Client: What surface does this nanobody cover?

Consultant: Mostly beta strands, mixing hydrophobic and charged side chains, on a DUF3592 domain-containing protein from Thermomonas. All structures and binding effects here are computed, not measured.

Client: The target sequence is: MLSWIRKWLYALAMLGGLIIAAWWAMQQTSSYTRLEALIQRHPVVADEVGQVSSIRLPFFGYGVDVTDGRMDPNFRVRVVGSKGEGVVRADFVDGAIADAILITPGGHAIPLVIPR

The starting nanobody, numbered sequentially rather than by antibody convention, is: DVQLVESGGGLVQPGGSLRLSCAASGRTFSNDPVGWFRQAPGKAREFVVAIIRGFPIDDAVSLEGRFTISRDNAKNTVYLQINSLRPEDTAVYYCASSRSPEYFKYGDPGSYDYWGQGTLVTVSS

Here is the predicted structure of the unmutated complex.
Amino acid sequence: MLSWIRKWLYALAMLGGLIIAAWWAMQQTSSYTRLEALIQRHPVVADEVGQVSSIRLPFFGYGVDVTDGRMDPNFRVRVVGSKGEGVVRADFVDGAIADAILITPGGHAIPLVIPR
Amino acid sequence: DVQLVESGGGLVQPGGSLRLSCAASGRTFSNDPVGWFRQAPGKAREFVVAIIRGFPIDDAVSLEGRFTISRDNAKNTVYLQINSLRPEDTAVYYCASSRSPEYFKYGDPGSYDYWGQGTLVTVSS
């Protein structure tokens, strides 16, 4: 009985460590860095949330889609600005942002035109 | 121009699950915003969840993550998965869509152009 409890505790600790490591690793990717750059520079984001002070990735605010051997990340990030907090959702295809929307503090959804 | 038909409602026990369907006919709505609303007897219609360009929006009413929206473009159908059902979830559930995707207030019923007939979900007490 006690050895069973210890095995479960080790499994939970290892699972927790893997989750934290994956969360940290996703923030180091070039895809995430490109998304941060888009958010910082996009005029619609500036208009709706104001001057951006922080961009936060929740622990489970990302995923990876596997299509034909290609791994395409997706992100849900919180954007804190001078006018309030918004959420940006973005999908990647083949290393580029394929689609993105801004959820405004006022409860509107706005597609983000991806700059060239 | 598009007709929406909800299905999947019924009587369930507390703690159970249901999957509601919203099938579209007349045209494809694969890029249109779609929302689920509910109306309990004697109460105002309430926003539940929406899906916008493939992005689920569940911030206002999807209490405790129990409501999950998804879209199957091949079947021109949007689904609402309701888990851990409670008596207070008893309502008529409506599916709605809009042709105004560029600036869209997803929680406002007035922002939606097309509505289904509704499907009744009853959770026994």

Is complex formation favoured by changing the binder's CDR3 glutamate 102 to lysine and tyrosine 103 to leucine?

Consultant: Strongly disfavoured, the predictions say. Tyr103 rests against target His108 and Ile110, while Glu102 only grazes the surface. The variant has no reliable pose, and neither edit can be blamed alone.

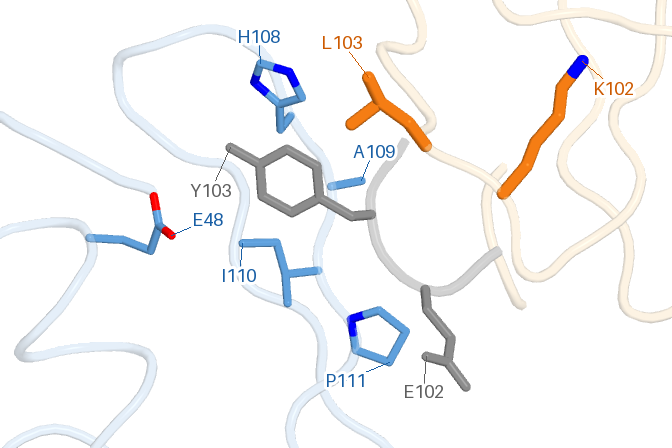
Binder Lys102 and Leu103 overlaid near target His108 and Ile110, with old side chains gray, new ones orange and target residues blue. The close-ups each come from a single predicted structure, whose polar contacts are dashed; the text follows the consensus of the predictions, so the two can differ.

Client: How would arginine 53 to glycine and phenylalanine 55 to valine, in CDR2, change engagement?

Consultant: They greatly weaken predicted engagement. Arg53 forms a salt bridge with target Asp99, and Phe55 lies across target residues 89 to 91 and 99 to 101. The smaller replacements probably sacrifice both anchors.

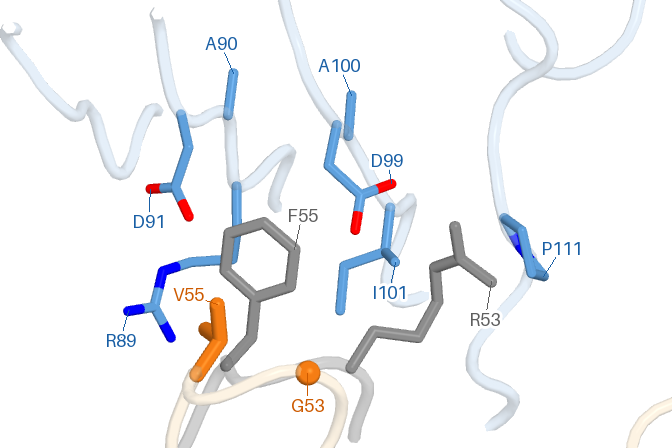
Binder Gly53 and Val55 overlaid near target Asp99, Ile101 and Pro111.

Client: How does proline 56 to glutamate with isoleucine 57 to glutamate fare?

Consultant: Far worse, as modelled. In CDR2, Pro56's backbone hydrogen-bonds to target Arg89, and Ile57 meets target Ile103. No clear pose remains, perhaps because charge suits that hydrophobic contact poorly.

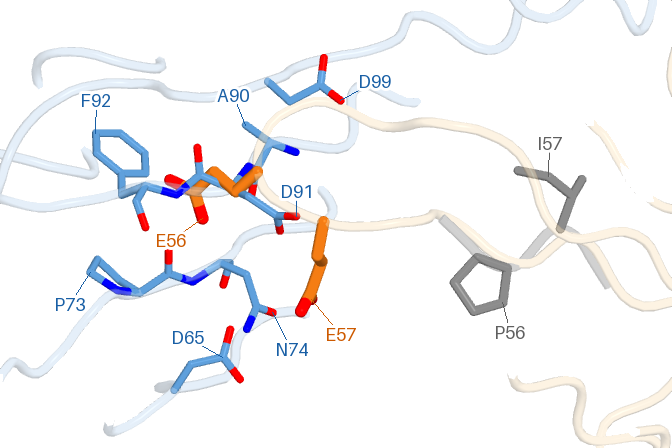
Binder Glu56 and Glu57 overlaid near target Asp65, Asp91 and Asp99.

Client: Imagine changing only phenylalanine 55 to methionine. How would affinity compare?

Consultant: Predicted affinity is much lower, and the placement becomes uncertain. Methionine is hydrophobic but flexible, so the patch around target Ala90 and Ile101 seems to need a flat, rigid ring.

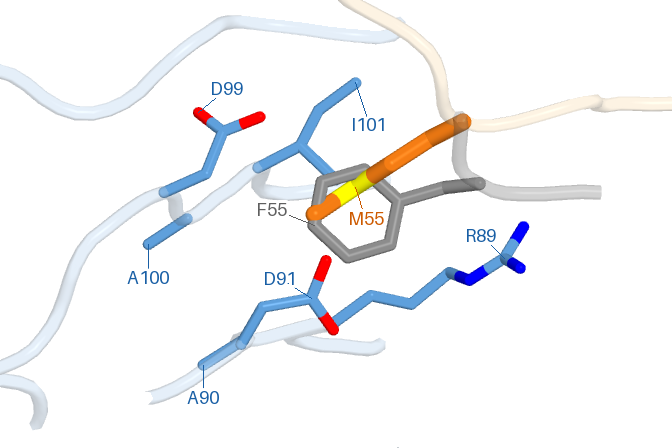
Binder Met55 with target Arg89, Ala90 and Ile101.

Client: What is your verdict on phenylalanine 55 to tryptophan with tyrosine 103 to asparagine?

Consultant: Very unfavourable; computed binding plunges, with no dependable pose. Tryptophan may be too bulky for Phe55's site, or asparagine too short to cover target His108 and Ile110.

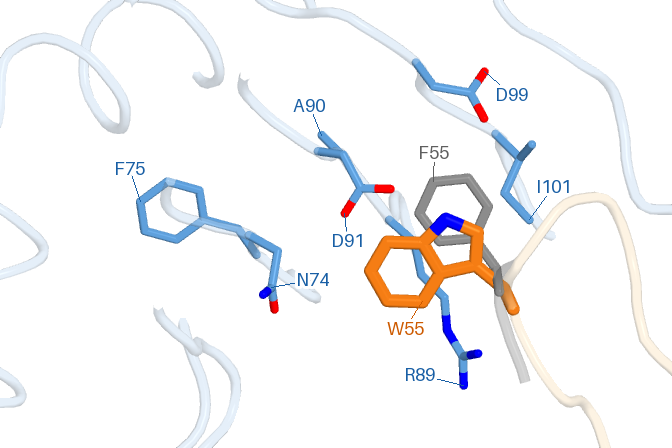
Binder Trp55 with target Asn74, Phe75 and Arg89.

Client: Does phenylalanine 104 to tyrosine improve complementarity?

Consultant: No, predicted binding worsens. This CDR3 position makes a backbone-to-backbone hydrogen bond with target Ala109 either way, so the contacts don't explain the added hydroxyl's cost.

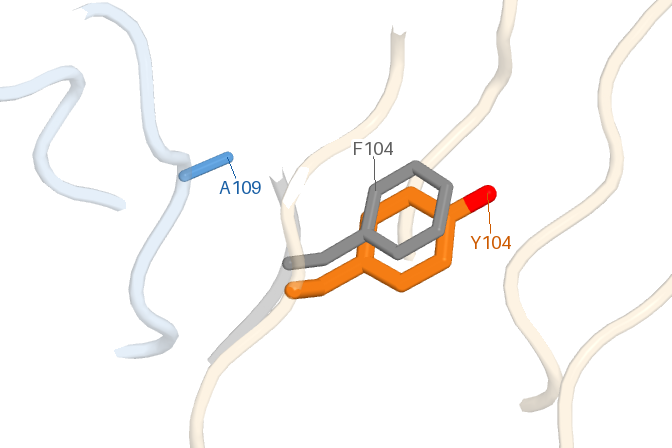
Binder Tyr104 with target Ala109.

Client: Do phenylalanine 55 to valine and lysine 105 to leucine favour the complex?

Consultant: They disfavour it in the model, leaving the pose unsettled. The design gives up Phe55's ring and the CDR3 lysine that leans on target His108; either loss could matter.

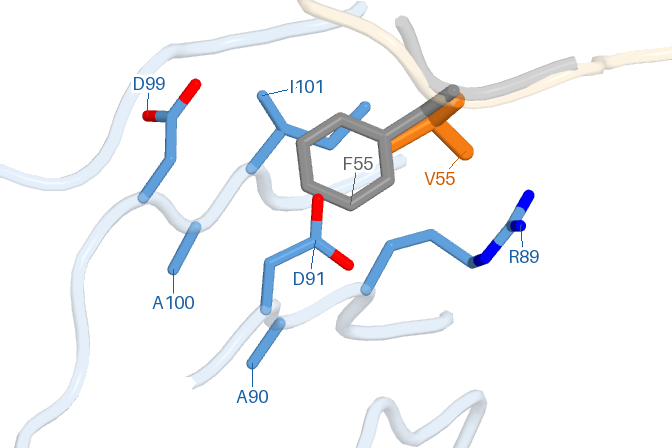
Binder Val55 overlaid near target Ala90 and Ile101.

Client: What do phenylalanine 104 to tyrosine and lysine 105 to serine do to engagement?

Consultant: They are expected to weaken it. The earlier contacts with target Ala109 and His108 can no longer be placed reliably. Tyr104 already hurts alone, so serine's share is unclear.

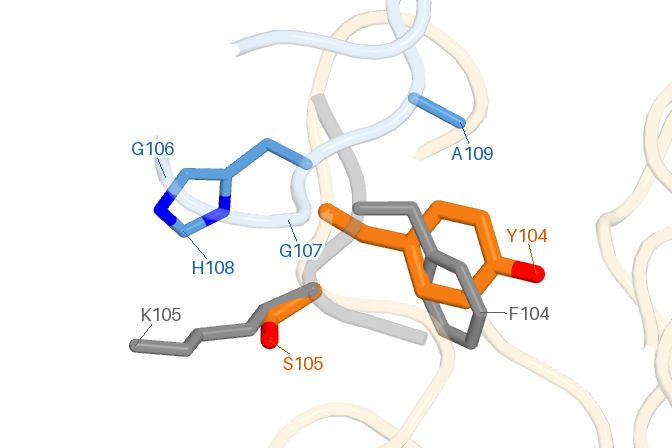
Binder Tyr104 and Ser105 with target His108 and Ala109.

Client: How does proline 56 to aspartate with glutamate 102 to tyrosine compare with the running best?

Consultant: It fares better in prediction and becomes the running best. Asp56 keeps the backbone bond to target Arg89 and adds a salt bridge to it. Tyr102 only brushes target Ile110 and Pro111, while binder Tyr106 gains a backbone hydrogen bond with target Gly107. The charge pairing plausibly helps, though neither edit is isolated.

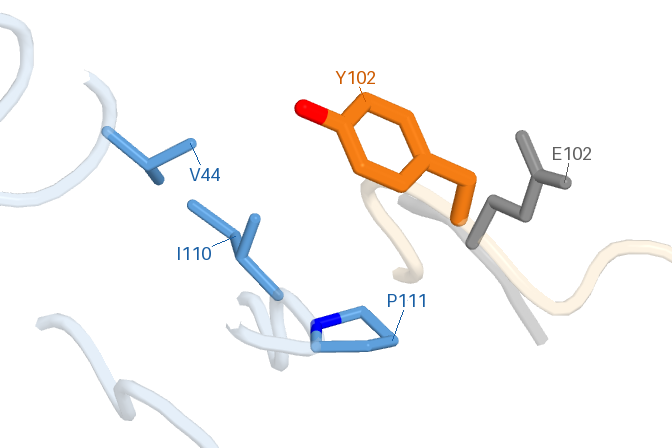
Binder Tyr102 with target Val44, Ile110 and Pro111.

Client: Suppose we add aspartate 58 to asparagine and proline 101 to valine. What happens to affinity?

Consultant: Predicted affinity is higher, and both edits carry forward. Before and after, CDR2 position 58 has no lasting target contact and CDR3 position 101 just skims target Pro111. The contacts leave this gain unexplained.

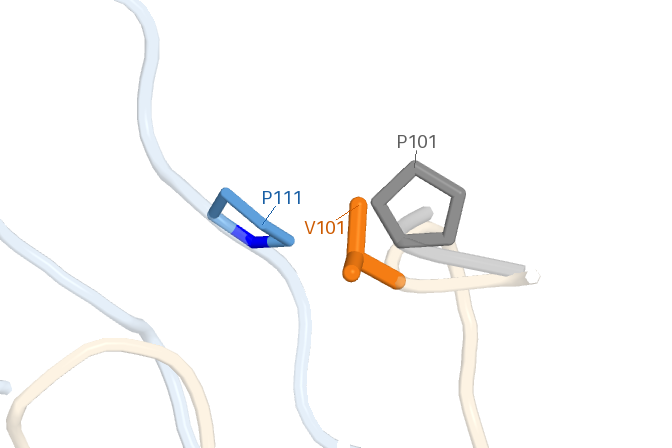
Binder Val101 with target Pro111.

Client: How would you judge phenylalanine 55 to valine with tyrosine 102 to leucine?

Consultant: Unfavourable; modelled binding falls steeply. In the running best, Tyr102 now sits against target Ile110, so two contacting rings go at once, and no convincing pose emerges.

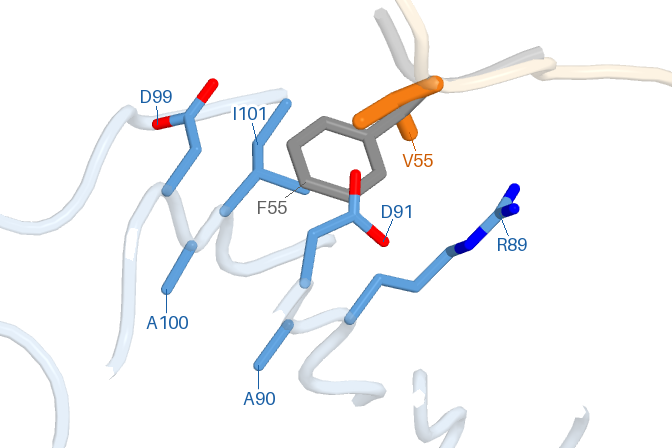
Binder Val55 overlaid near target Arg89 and Ile101.

Client: Is the fit improved by phenylalanine 55 to leucine and tyrosine 103 to leucine?

Consultant: No, predicted binding is far worse, with no settled arrangement. Branched leucines probably cannot reproduce the rings' contacts around target Ile101 and His108.

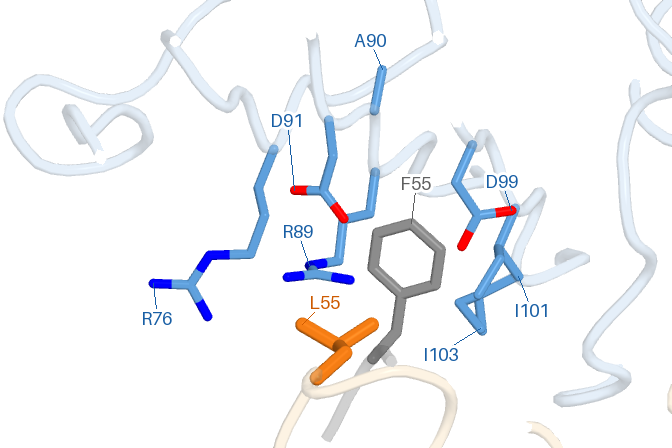
Binder Leu55 with target Arg89, Ile101 and Ile103.

Client: Is association favoured by phenylalanine 55 to tryptophan with tyrosine 103 to glycine?

Consultant: Heavily disfavoured, as computed, and the pose is doubtful. Glycine offers target His108 and Ile110 no side chain, while tryptophan may crowd Phe55's site.

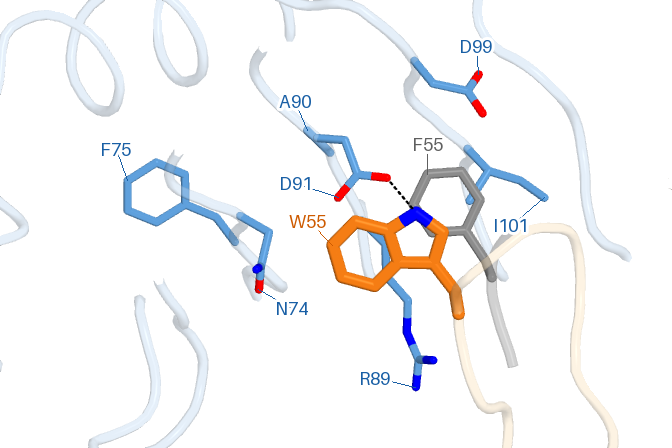
Binder Trp55 with target Phe75, Asp91 and Ile101.

Client: How would engagement respond to phenylalanine 55 to valine and tyrosine 106 to glutamine?

Consultant: It weakens sharply in the prediction. Tyr106, in CDR3, covers target Ile103, Gly107 and His108. Polar glutamine may cover them poorly, but losing Phe55 could suffice to unsettle the complex.

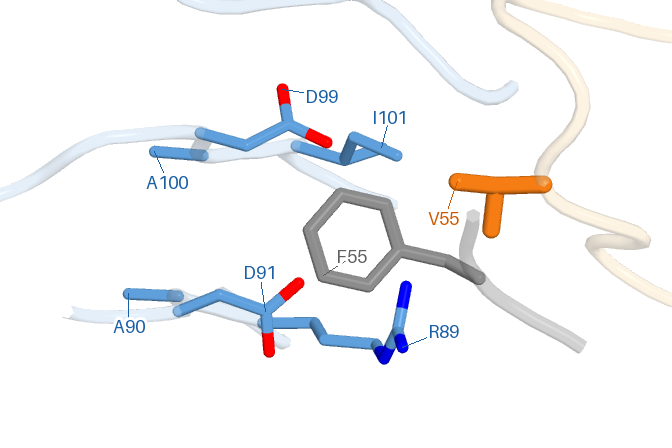
Binder Val55 with target Ala90, Asp99 and Ala100.

Client: How does a design with isoleucine 52 to asparagine and isoleucine 57 to threonine fare?

Consultant: Far worse, by prediction, with no trustworthy pose. These CDR2 isoleucines touch target Ala109 and Ile103 respectively, and smaller polar residues probably match those nonpolar partners badly.

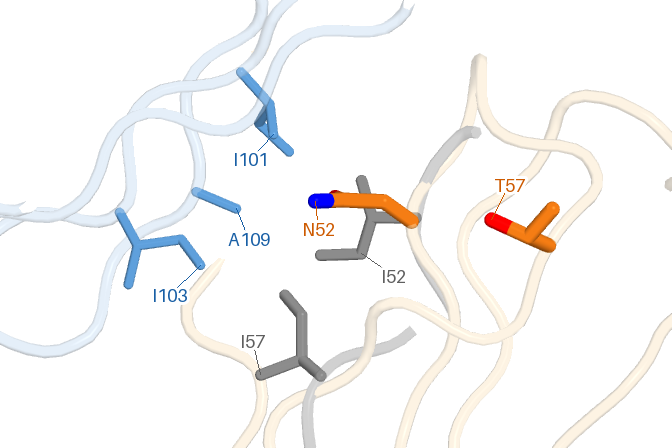
Binder Asn52 and Thr57 overlaid near target Ile101, Ile103 and Ala109.

Client: Picture aspartate 56 to proline with phenylalanine 104 to tyrosine. Where does affinity land?

Consultant: Expected affinity is far below the running best's, and the placement is unclear. Restoring proline removes the charge that pairs with target Arg89, probably compounding Tyr104's earlier penalty.

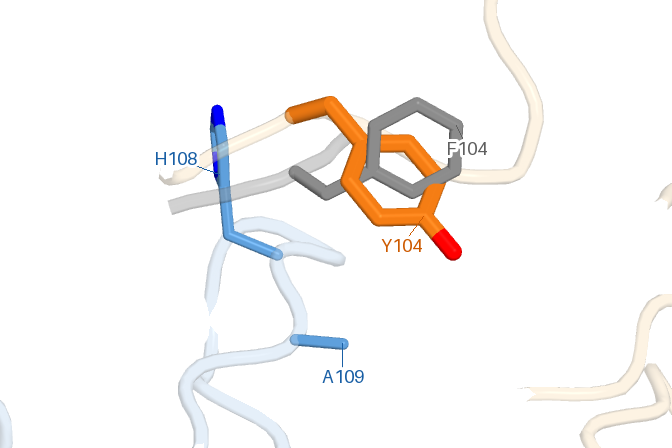
Binder Tyr104 overlaid near target His108 and Ala109.

Client: What verdict does tyrosine 103 to arginine get?

Consultant: Favourable; predicted binding goes up, making this the running best. Like tyrosine, arginine lies against target His108 and Ile110, but it adds a hydrogen bond to His108 and a salt bridge to Glu48 on a target helix. Its long stem apparently preserves packing while its charged tip reaches a new partner.

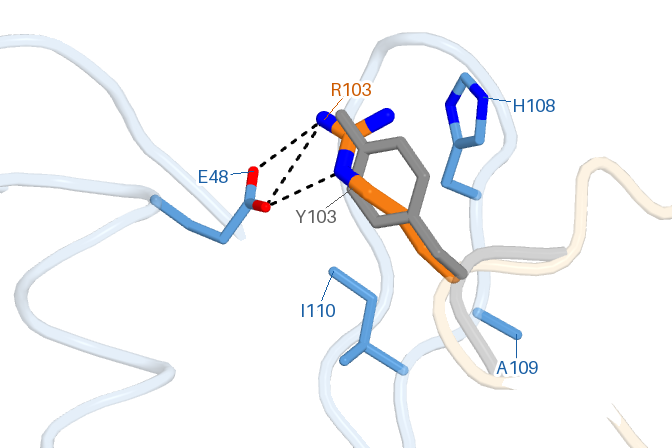
Binder Arg103 with target Glu48, His108 and Ile110.

Client: Do phenylalanine 104 to histidine and tyrosine 106 to leucine improve complementarity?

Consultant: No, modelled binding worsens greatly, leaving no credible pose. Phe104 and Tyr106 make backbone bonds to target Ala109 and Gly107. Their side chains may hold the loop in register, and leucine may also lose Tyr106's broad packing.

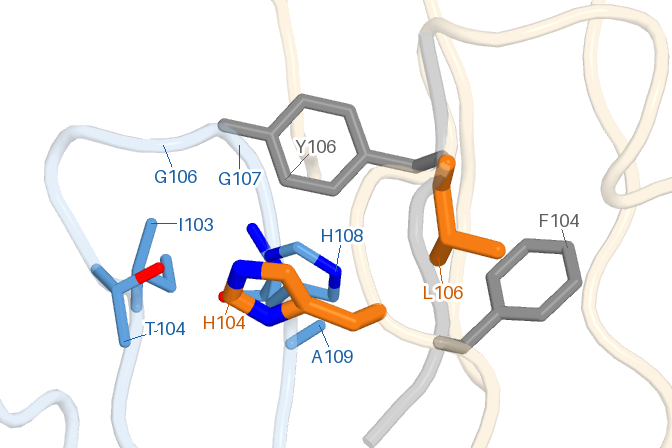
Binder His104 and Leu106 overlaid near target Ile103, Gly107 and Ala109.

Client: Which design is best overall?

Consultant: The one carrying Asp56, Asn58, Val101, Tyr102 and Arg103, predicted to bind far better than the start, with a confidently modelled interface: DVQLVESGGGLVQPGGSLRLSCAASGRTFSNDPVGWFRQAPGKAREFVVAIIRGFDINDAVSLEGRFTISRDNAKNTVYLQINSLRPEDTAVYYCASSRSVYRFKYGDPGSYDYWGQGTLVTVSS

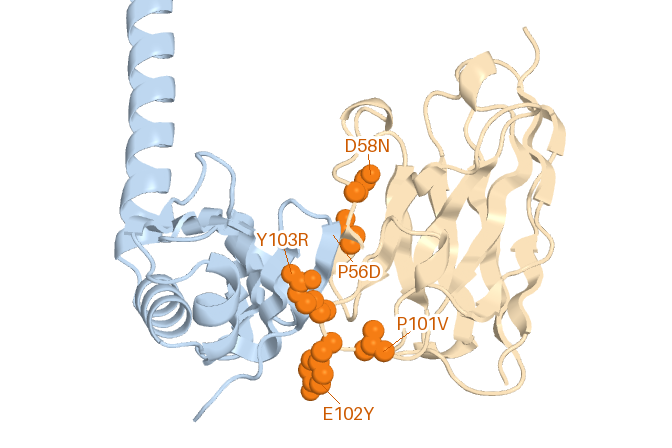
The final complex, target pale blue and binder pale orange, with side chains that differ from the start as orange spheres.

Client: What does this target want from a binder?

Consultant: The predictions favour a hydrophobic centre bordered by matched charges. In CDR2, that means phenylalanine at 55, nonpolar Ile52 and Ile57, Arg53 facing target Asp99, and Asp56 facing target Arg89. In CDR3, they favour long, positive Arg103 reaching target Glu48, Lys105 against target His108, and Phe104 and Tyr106 pairing with the target's backbone.

Avoid methionine at 55 and tyrosine at 104, each unfavourable alone. Other replacements for Phe55, polar residues at 52 or 57, shorter side chains at 103 or 105, and removal of Tyr106's ring also look risky, though that evidence comes only from paired edits.